Q: The target is 8-oxo-dGTP diphosphatase from Gammaproteobacteria, an enzyme that clears an oxidized, mutation-causing nucleotide. The binder is a 63-residue minibinder. How does the starting design sit?
Target sequence: MLEVSKAIIYHRNDYLLQLRDHTPGIVYAGVWSFFGGAIEAGETPWQALQRELTEELEWQPDTGVYLYDWVNPEHPCRIHFFTVPFTGERSALVLHEGQDLGWFNLDEVAHHSQMAPHVMQHLKCAHNHLSDSEISLTADVSLR
Starting binder sequence: SAFQRAYLRLLQGEARYQIQRIRAVYADRGMDRELRARHLARYYRKLGRALVAIAELEEEMAQ

Folding the sequences together gives this model.
Amino acid sequence: MLEVSKAIIYHRNDYLLQLRDHTPGIVYAGVWSFFGGAIEAGETPWQALQRELTEELEWQPDTGVYLYDWVNPEHPCRIHFFTVPFTGERSALVLHEGQDLGWFNLDEVAHHSQMAPHVMQHLKCAHNHLSDSEISLTADVSLR
Amino acid sequence: SAFQRAYLRLLQGEARYQIQRIRAVYADRGMDRELRARHLARYYRKLGRALVAIAELEEEMAQ
Repeated sequence: MLEVSKAIIYHRNDYLLQLRDHTPGIVYAGVWSFFGGAIEAGETPWQALQRELTEELEWQPDTGVYLYDWVNPEHPCRIHFFTVPFTGERSALVLHEGQDLGWFNLDEVAHHSQMAPHVMQHLKCAHNHLSDSEISLTADVSLR
Repeated sequence: SAFQRAYLRLLQGEARYQIQRIRAVYADRGMDRELRARHLARYYRKLGRALVAIAELEEEMAQ
């Protein structure tokens, strides 16, 4: 089974996604999905993710929090998901993989016809996890 | 097995993707030399990993 790391990159109320290349035969060709890639020999899931984000975006994340691993029901891969806060300027990102990058809030994702399967599922889990952490540390935050 | 055949197709797709990206780098006559070197190294590494995995899986399927 292929081992993969994926980043749920967030900034304020937006999530960073990649529009994958149209190449026939790749998983989720031509639709929006998460940044990341395969874990190489000798890497932890986090090390792989840092390497992939540096290579794909010219951005090395300072921190990330392990969310869970998930076995894709449609493809023979296990995905290690991290929530990753974005730091710096959005305009400084340099895309090296895929057709495009875009920042989406949950409502935009929910109404977008070109999202890969399960993107909303994982974003909701990340959003709930981040909201629970904020509620534990601060006064009530009215999130929908 | 059906799982092994699905995994083989996934690996073959990955290999084709990296080959296409390598070809695109060579076709881009205006690419910065340092950027070109970084892309080729990344793509060849991913291609090599996929090919090794294909070879290992083919041996398993033959047993």

A: All the binding effects discussed here are computed predictions; none has been measured. In the modelled complex, two binder helices lie against the target. On helix 1, the binder's F3, A6, Y7 and L10 rest on a small greasy area formed by the target's M1, L2 and P76. Further along, the binder's Y17, Q20 and R21 reach target loops holding D21, T23, I26, H96 and E97. Helix 2 is strongly basic: the binder's R38, R42, R45 and K46 form salt bridges with target acids, among them E40, E52, E55, E56 and E58. The target's R51 sits amid those acids, close to several of the binder's positive charges. The binder's H39 touches the target's H96, and its R49 lies against the target's E40.

Q: Take K46->A on helix 2 first. What does this mutation do?

A: Predicted affinity decreases. In the parent, K46 forms a salt bridge with the target's E52, though it also sits near the like-charged R51. Alanine has no charge to offer E52, which probably accounts for the loss. The mutant isn't placed confidently on the target, so its new contacts can't be read.

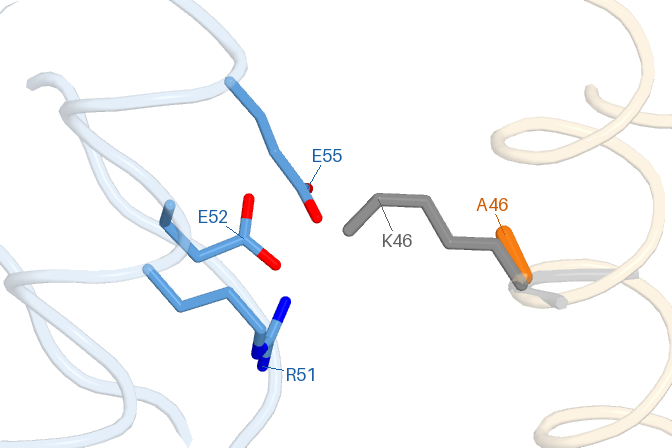
Close-up of K46->A near the target's R51, E52 and E55, with the old side chain in gray, the new one in orange and the target's residues in blue. Dashes in these pictures mark polar contacts in a single prediction; a bond that most other predictions lack is treated as absent in the text.

Q: From the same parent, what about the double mutant A6->G/R16->K, both on helix 1?

A: Its predicted affinity is lower than the parent's. A6 lies against the target's P76, while R16 only grazes the target's G25. Glycine removes the small methyl group that meets the proline, and lysine keeps the positive charge at 16. The loss may come from position 6, but the mutations were made together and the mutant has no reliable pose, so neither can be blamed.

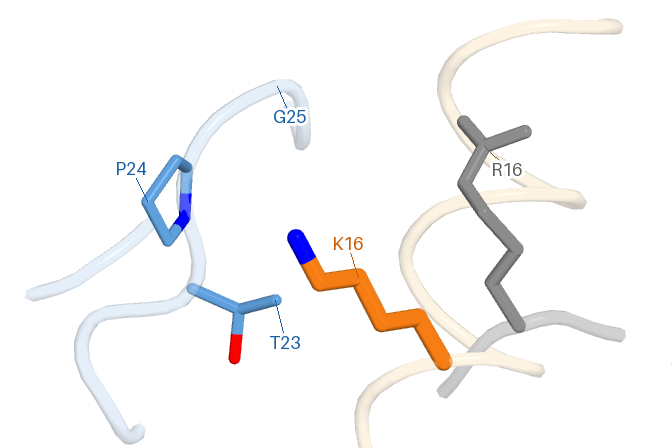
Close-up of R16->K beside the target's T23, P24 and G25.

Q: Now A6->V/R21->N, again from the starting design?

A: Predicted affinity falls once more. In the parent, R21 forms a salt bridge with the target's E97 and uses its side chain to hydrogen-bond the backbone of the target's H96. Asparagine is polar but uncharged, so it can't replace that salt bridge, a likely part of the cost. Valine is bulkier than alanine beside P76, and its share is unknown. The model gives no dependable placement for this mutant.

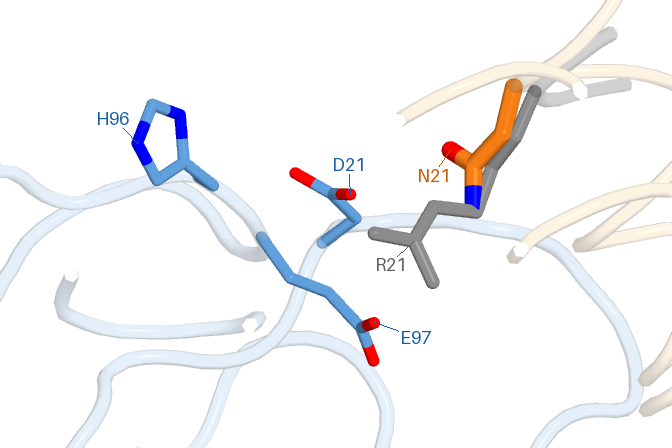
Close-up of R21->N beside the target's D21, H96 and E97.

Q: What happens with Y7->M/R45->E, one mutation on each helix?

A: The computed result is a decrease in affinity. Y7 covers the target's M1, L2 and P76, and methionine would keep a greasy side chain there without the aromatic ring. R45 forms salt bridges with the target's E40 and E55. Glutamate reverses that charge and would set acid against acid, so it is the easier mutation to suspect, although the pair can't be separated. The modelled pose is too uncertain to show what replaces the old contacts.

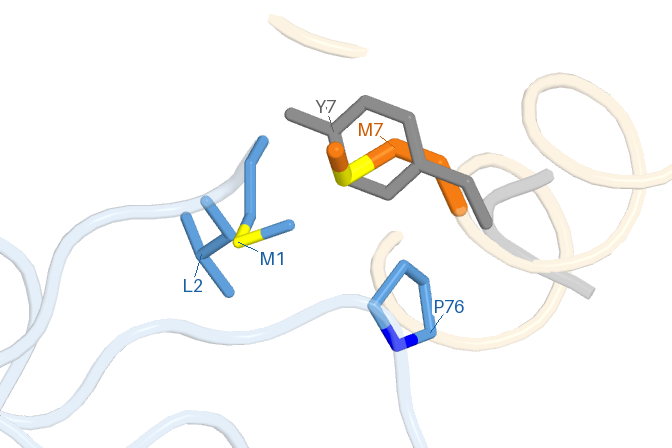
Close-up of Y7->M beside the target's M1, L2 and P76.

Q: And R38->Q alone, still on the same parent?

A: This mutant has lower predicted affinity. R38's contact in the parent is a salt bridge with the target's E58, in a loop. Glutamine is still polar and fairly long, but it is neutral, so the loss of charge pairing is the likely reason. How the glutamine would sit can't be said, because the binder's placement becomes unsure.

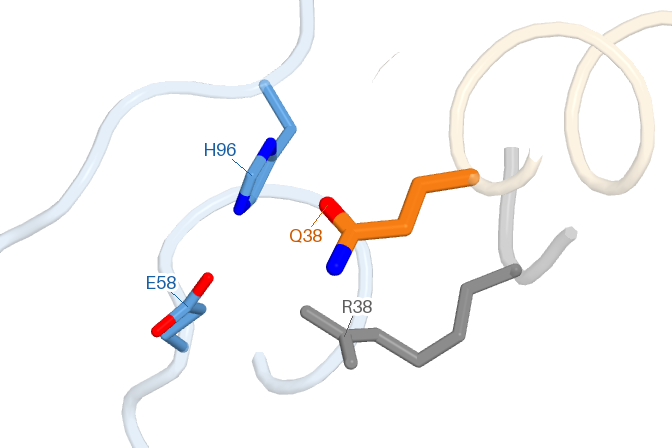
Close-up of R38->Q beside the target's E58 and H96.

Q: Try A6->F/R45->K, which puts a large ring at 6 and keeps a positive charge at 45.

A: The pair lowers predicted affinity. Phenylalanine is far larger than the alanine that touches P76, and it may not fit that spot. Lysine could in principle still pair with the target's E40 and E55, but whether it does is unknown, since the mutant has no confident pose. Which of the two mutations does the harm therefore stays open.

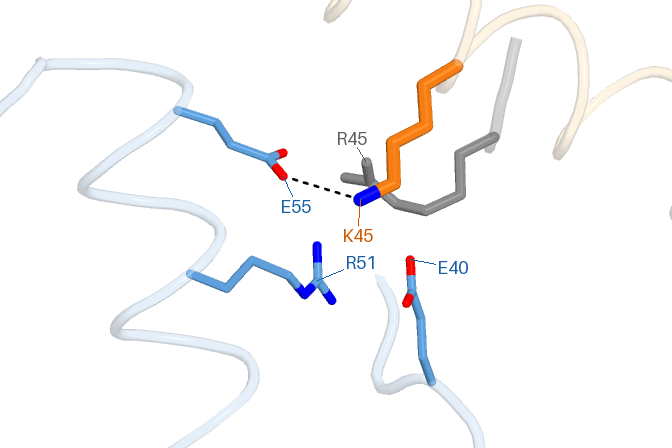
Close-up of R45->K beside the target's E40, R51 and E55.

Q: How does A6->I/L35->Q fare against that parent?

A: Worse: predicted affinity decreases. Isoleucine is another larger side chain at the position facing P76. L35, on helix 2, makes only a marginal contact with the target's H96, and glutamine swaps its greasy side chain for a polar one. Either change could matter, and with no settled pose the model doesn't distinguish them. Glycine, valine, phenylalanine and isoleucine have now each appeared at 6 in a weaker mutant, always alongside a second mutation.

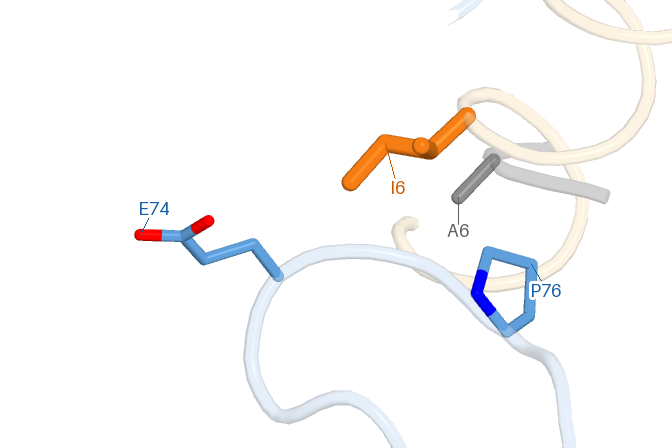
Close-up of A6->I beside the target's E74 and P76.

Q: Next is Y17->S by itself.

A: Predicted affinity drops. The parent's Y17 hydrogen-bonds the target's D21 and also lies against D21, T23 and I26. Serine keeps a hydroxyl but loses the aromatic ring, so it offers much less surface to these loop residues. That is the probable reason, though the binder is no longer placed with confidence and the serine's own contacts are unknown.

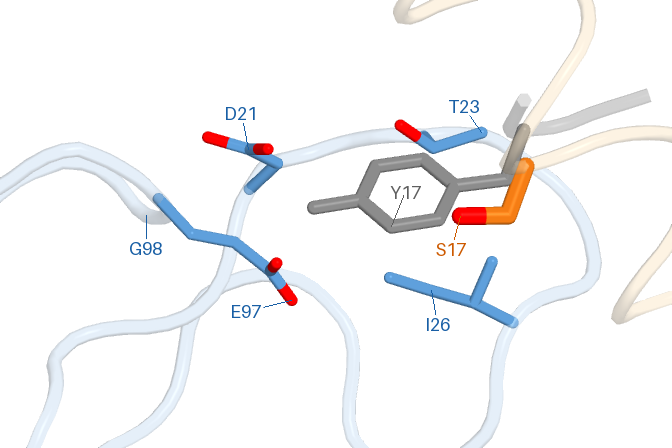
Close-up of Y17->S beside the target's D21, T23, I26, E97 and G98.

Q: What does E14->M do, in the middle of helix 1?

A: Predicted affinity increases by a large margin, and this mutant becomes the parent. E14 has no steady contact with the target, whereas M14 lies against the target's L2. A greasy side chain suits a greasy neighbor, which plausibly explains the gain. Nearby contacts shift too: Y17 now also touches E97, Q20 rests against T23, and R42's side chain hydrogen-bonds the backbone of E55 while giving up its salt bridge with E52.

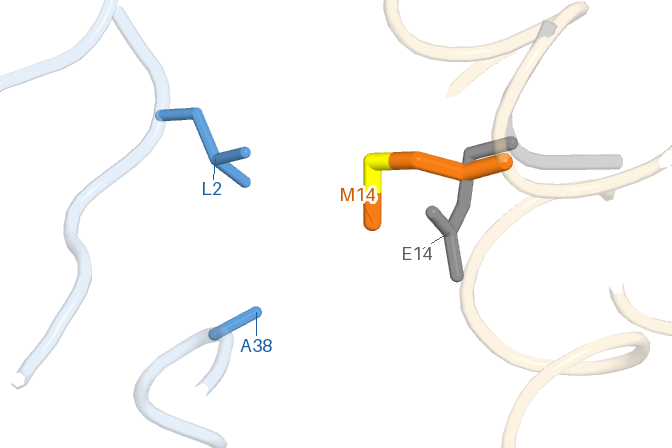
Close-up of E14->M beside the target's L2 and A38.

Q: On this M14 parent, what does A53->R change?

A: Almost nothing: predicted affinity stays about level, so the parent is kept. A53 has no steady target contact. The arginine gains one, a hydrogen bond from its side chain to the backbone of the target's I39. An added contact needn't bring a net benefit, and the contacts alone don't show what offsets this one.

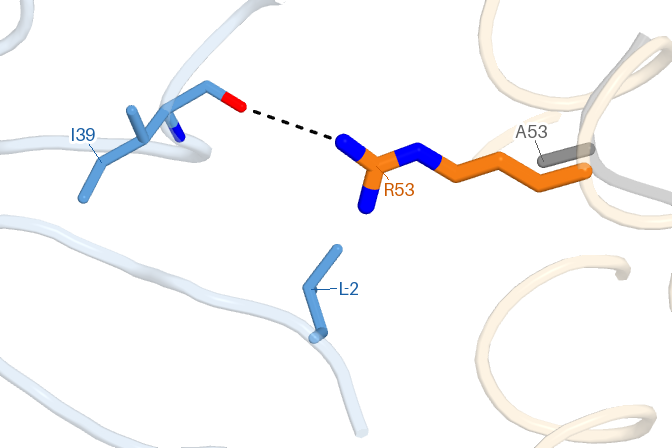
Close-up of A53->R beside the target's L2 and I39.

Q: Then H39->Y/R49->W, both on helix 2?

A: Predicted affinity is higher, and the double mutant becomes the new parent. Y39 keeps the contact with the target's H96 and adds a hydrogen bond to it. R49, which had paired with the target's E40, gives way to a tryptophan that lies against L2. Meanwhile K46 pairs with E40 instead of E55, and R42 regains its salt bridge with E52 but loses the hydrogen bond to E55's backbone. Both new side chains make sensible contacts, but the gain belongs to the pair, as neither was tried alone.

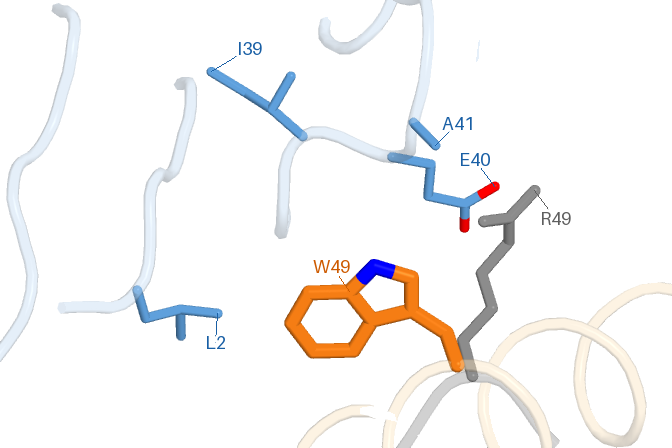
Close-up of R49->W beside the target's L2, I39, E40 and A41.

Q: With Y39 and W49 in the parent, what about R42->N/K46->R?

A: Predicted affinity is much lower. R42 is the busiest charge in the interface, forming salt bridges with the target's E52, E55, E56 and E97. Asparagine is neutral and can't form any of them, the likeliest reason for the large loss. K46->R keeps the positive charge that had paired with E40 and E52, but its separate effect is unknown. The mutant's pose isn't reliable.

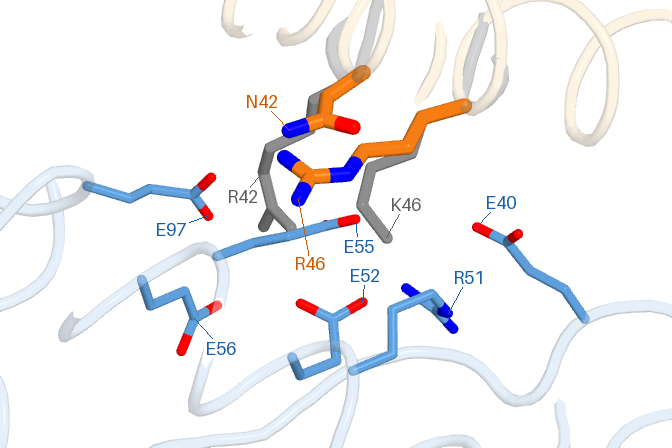
Close-up of R42->N and K46->R, with the mutant laid onto the parent's pose, near the target's E40, R51, E52, E55, E56 and E97.

Q: And Y17->N/R38->A, on that same parent?

A: A large decrease in predicted affinity. Here the model does give a pose. N17 hydrogen-bonds the target's T23 and still touches T23 and I26, but the tyrosine's contacts with D21 and E97 are gone. A38 touches nothing steadily, so the salt bridge with E58 disappears. R21 picks up a salt bridge with D21, which evidently doesn't compensate. Losing an aromatic ring and a charge together fits the result, and Y17->S and R38->Q each lowered predicted affinity alone in the starting design.

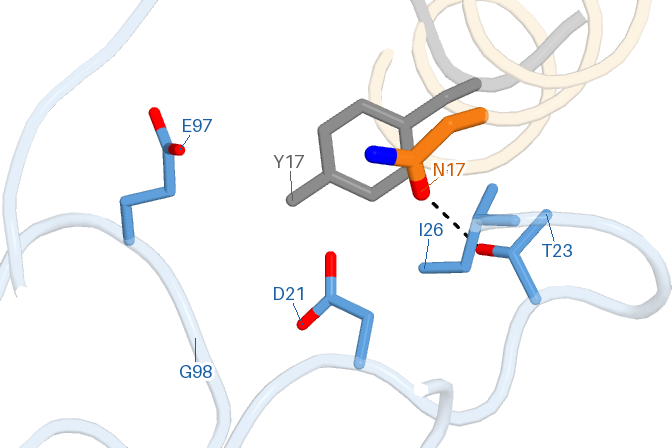
Close-up of Y17->N beside the target's D21, T23, I26, E97 and G98.

Q: What about Y7->A/Y39->N, which changes two tyrosines?

A: Predicted affinity falls sharply. A7 still meets the target's P76 but no longer reaches M1 or L2. N39 has no steady contact, so both the hydrogen bond to H96 and the packing against it are lost. R42 also loses its salt bridges with E52 and E55, while K46 gains one with E55. Two smaller, non-aromatic side chains leave less contact surface, a fair explanation for the pair but not a way to divide the blame.

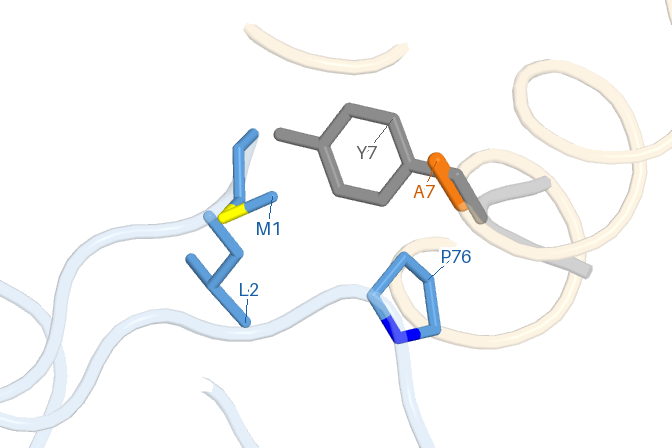
Close-up of Y7->A beside the target's M1, L2 and P76.

Q: Y17->L/Y39->T also replaces two tyrosines. How does it do?

A: Predicted affinity is far below the parent's. Leucine is greasy and fairly large, but it can't make the hydrogen bond that Y17 forms with the target's D21. Threonine keeps a hydroxyl at 39 but has no ring to lie against H96. Either loss could contribute. The binder isn't confidently placed, so the contacts go no further than that.

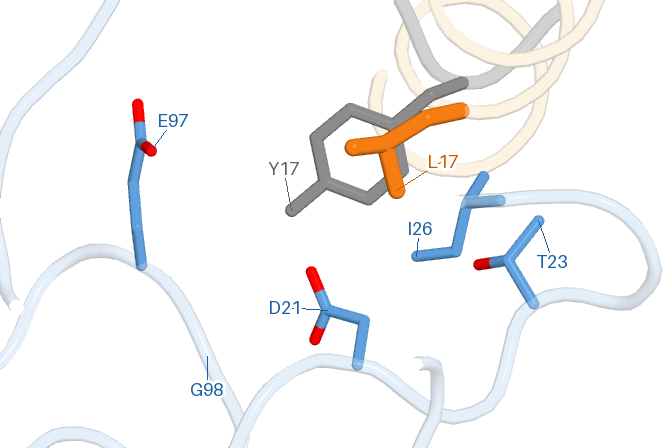
Close-up of Y17->L beside the target's D21, T23, I26, E97 and G98.

Q: Now W49->N/E56->R, with both mutations toward the end of helix 2?

A: Predicted affinity increases, and this mutant replaces the parent. The contacts don't explain why. W49 had lain against the target's L2, while N49 makes only a slight contact with E40. At the binder's position 56, neither the glutamate nor the arginine touches the target steadily. Swapping an acid for a base could suit a target face this rich in acids, but that is a tentative inference, and the two mutations aren't separated.

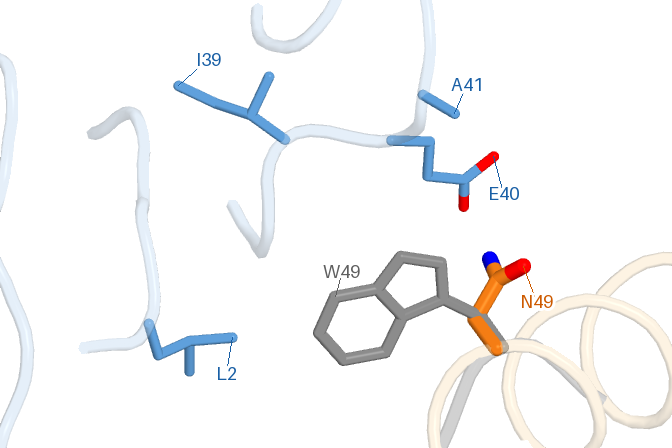
Close-up of W49->N beside the target's L2, I39, E40 and A41.

Q: Which design stands as the overall best, and how does it differ from the start?

A: The last mutant does, with a predicted affinity far higher than the starting design's and a confidently modelled interface. It carries E14->M, H39->Y, R49->N and E56->R.
Final binder sequence: SAFQRAYLRLLQGMARYQIQRIRAVYADRGMDRELRARYLARYYRKLGNALVAIARLEEEMAQ

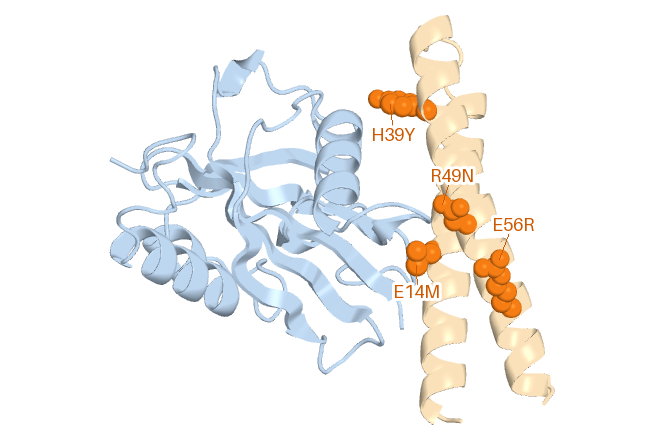
The whole final complex, with the target in pale blue, the binder in pale orange and the side chains that differ from the start shown as orange spheres.

Q: So what does this target want from a binder?

A: The predictions favor a greasy, partly aromatic helix 1 beside a basic helix 2. Near the target's M1, L2 and P76, they favor F3, Y7 and L10, with methionine at 14 the clearest single improvement. Alanine looks best kept at 6, though every alternative there came with another mutation. At 17 they favor tyrosine, which combines a ring with a hydrogen bond to D21; serine alone was worse, and asparagine and leucine were worse in pairs.

On helix 2, the target's acids call for positive charge. R38 and K46 are supported by single mutations, while R42 and R45 rest on paired ones. Even lysine at 45 came in a weaker pair, so charge alone may not be enough there. R21 on helix 1 also appears useful, again from a pair. Tyrosine at 39 suits H96, while asparagine and threonine there appeared only in much weaker pairs. Position 49 remains open, since tryptophan and then asparagine each arrived in an improved pair.

What the predictions advise against is removing positive charge opposite the acids, trimming the tyrosines at the contact surface, or assuming that any added contact, such as A53->R's, will raise affinity.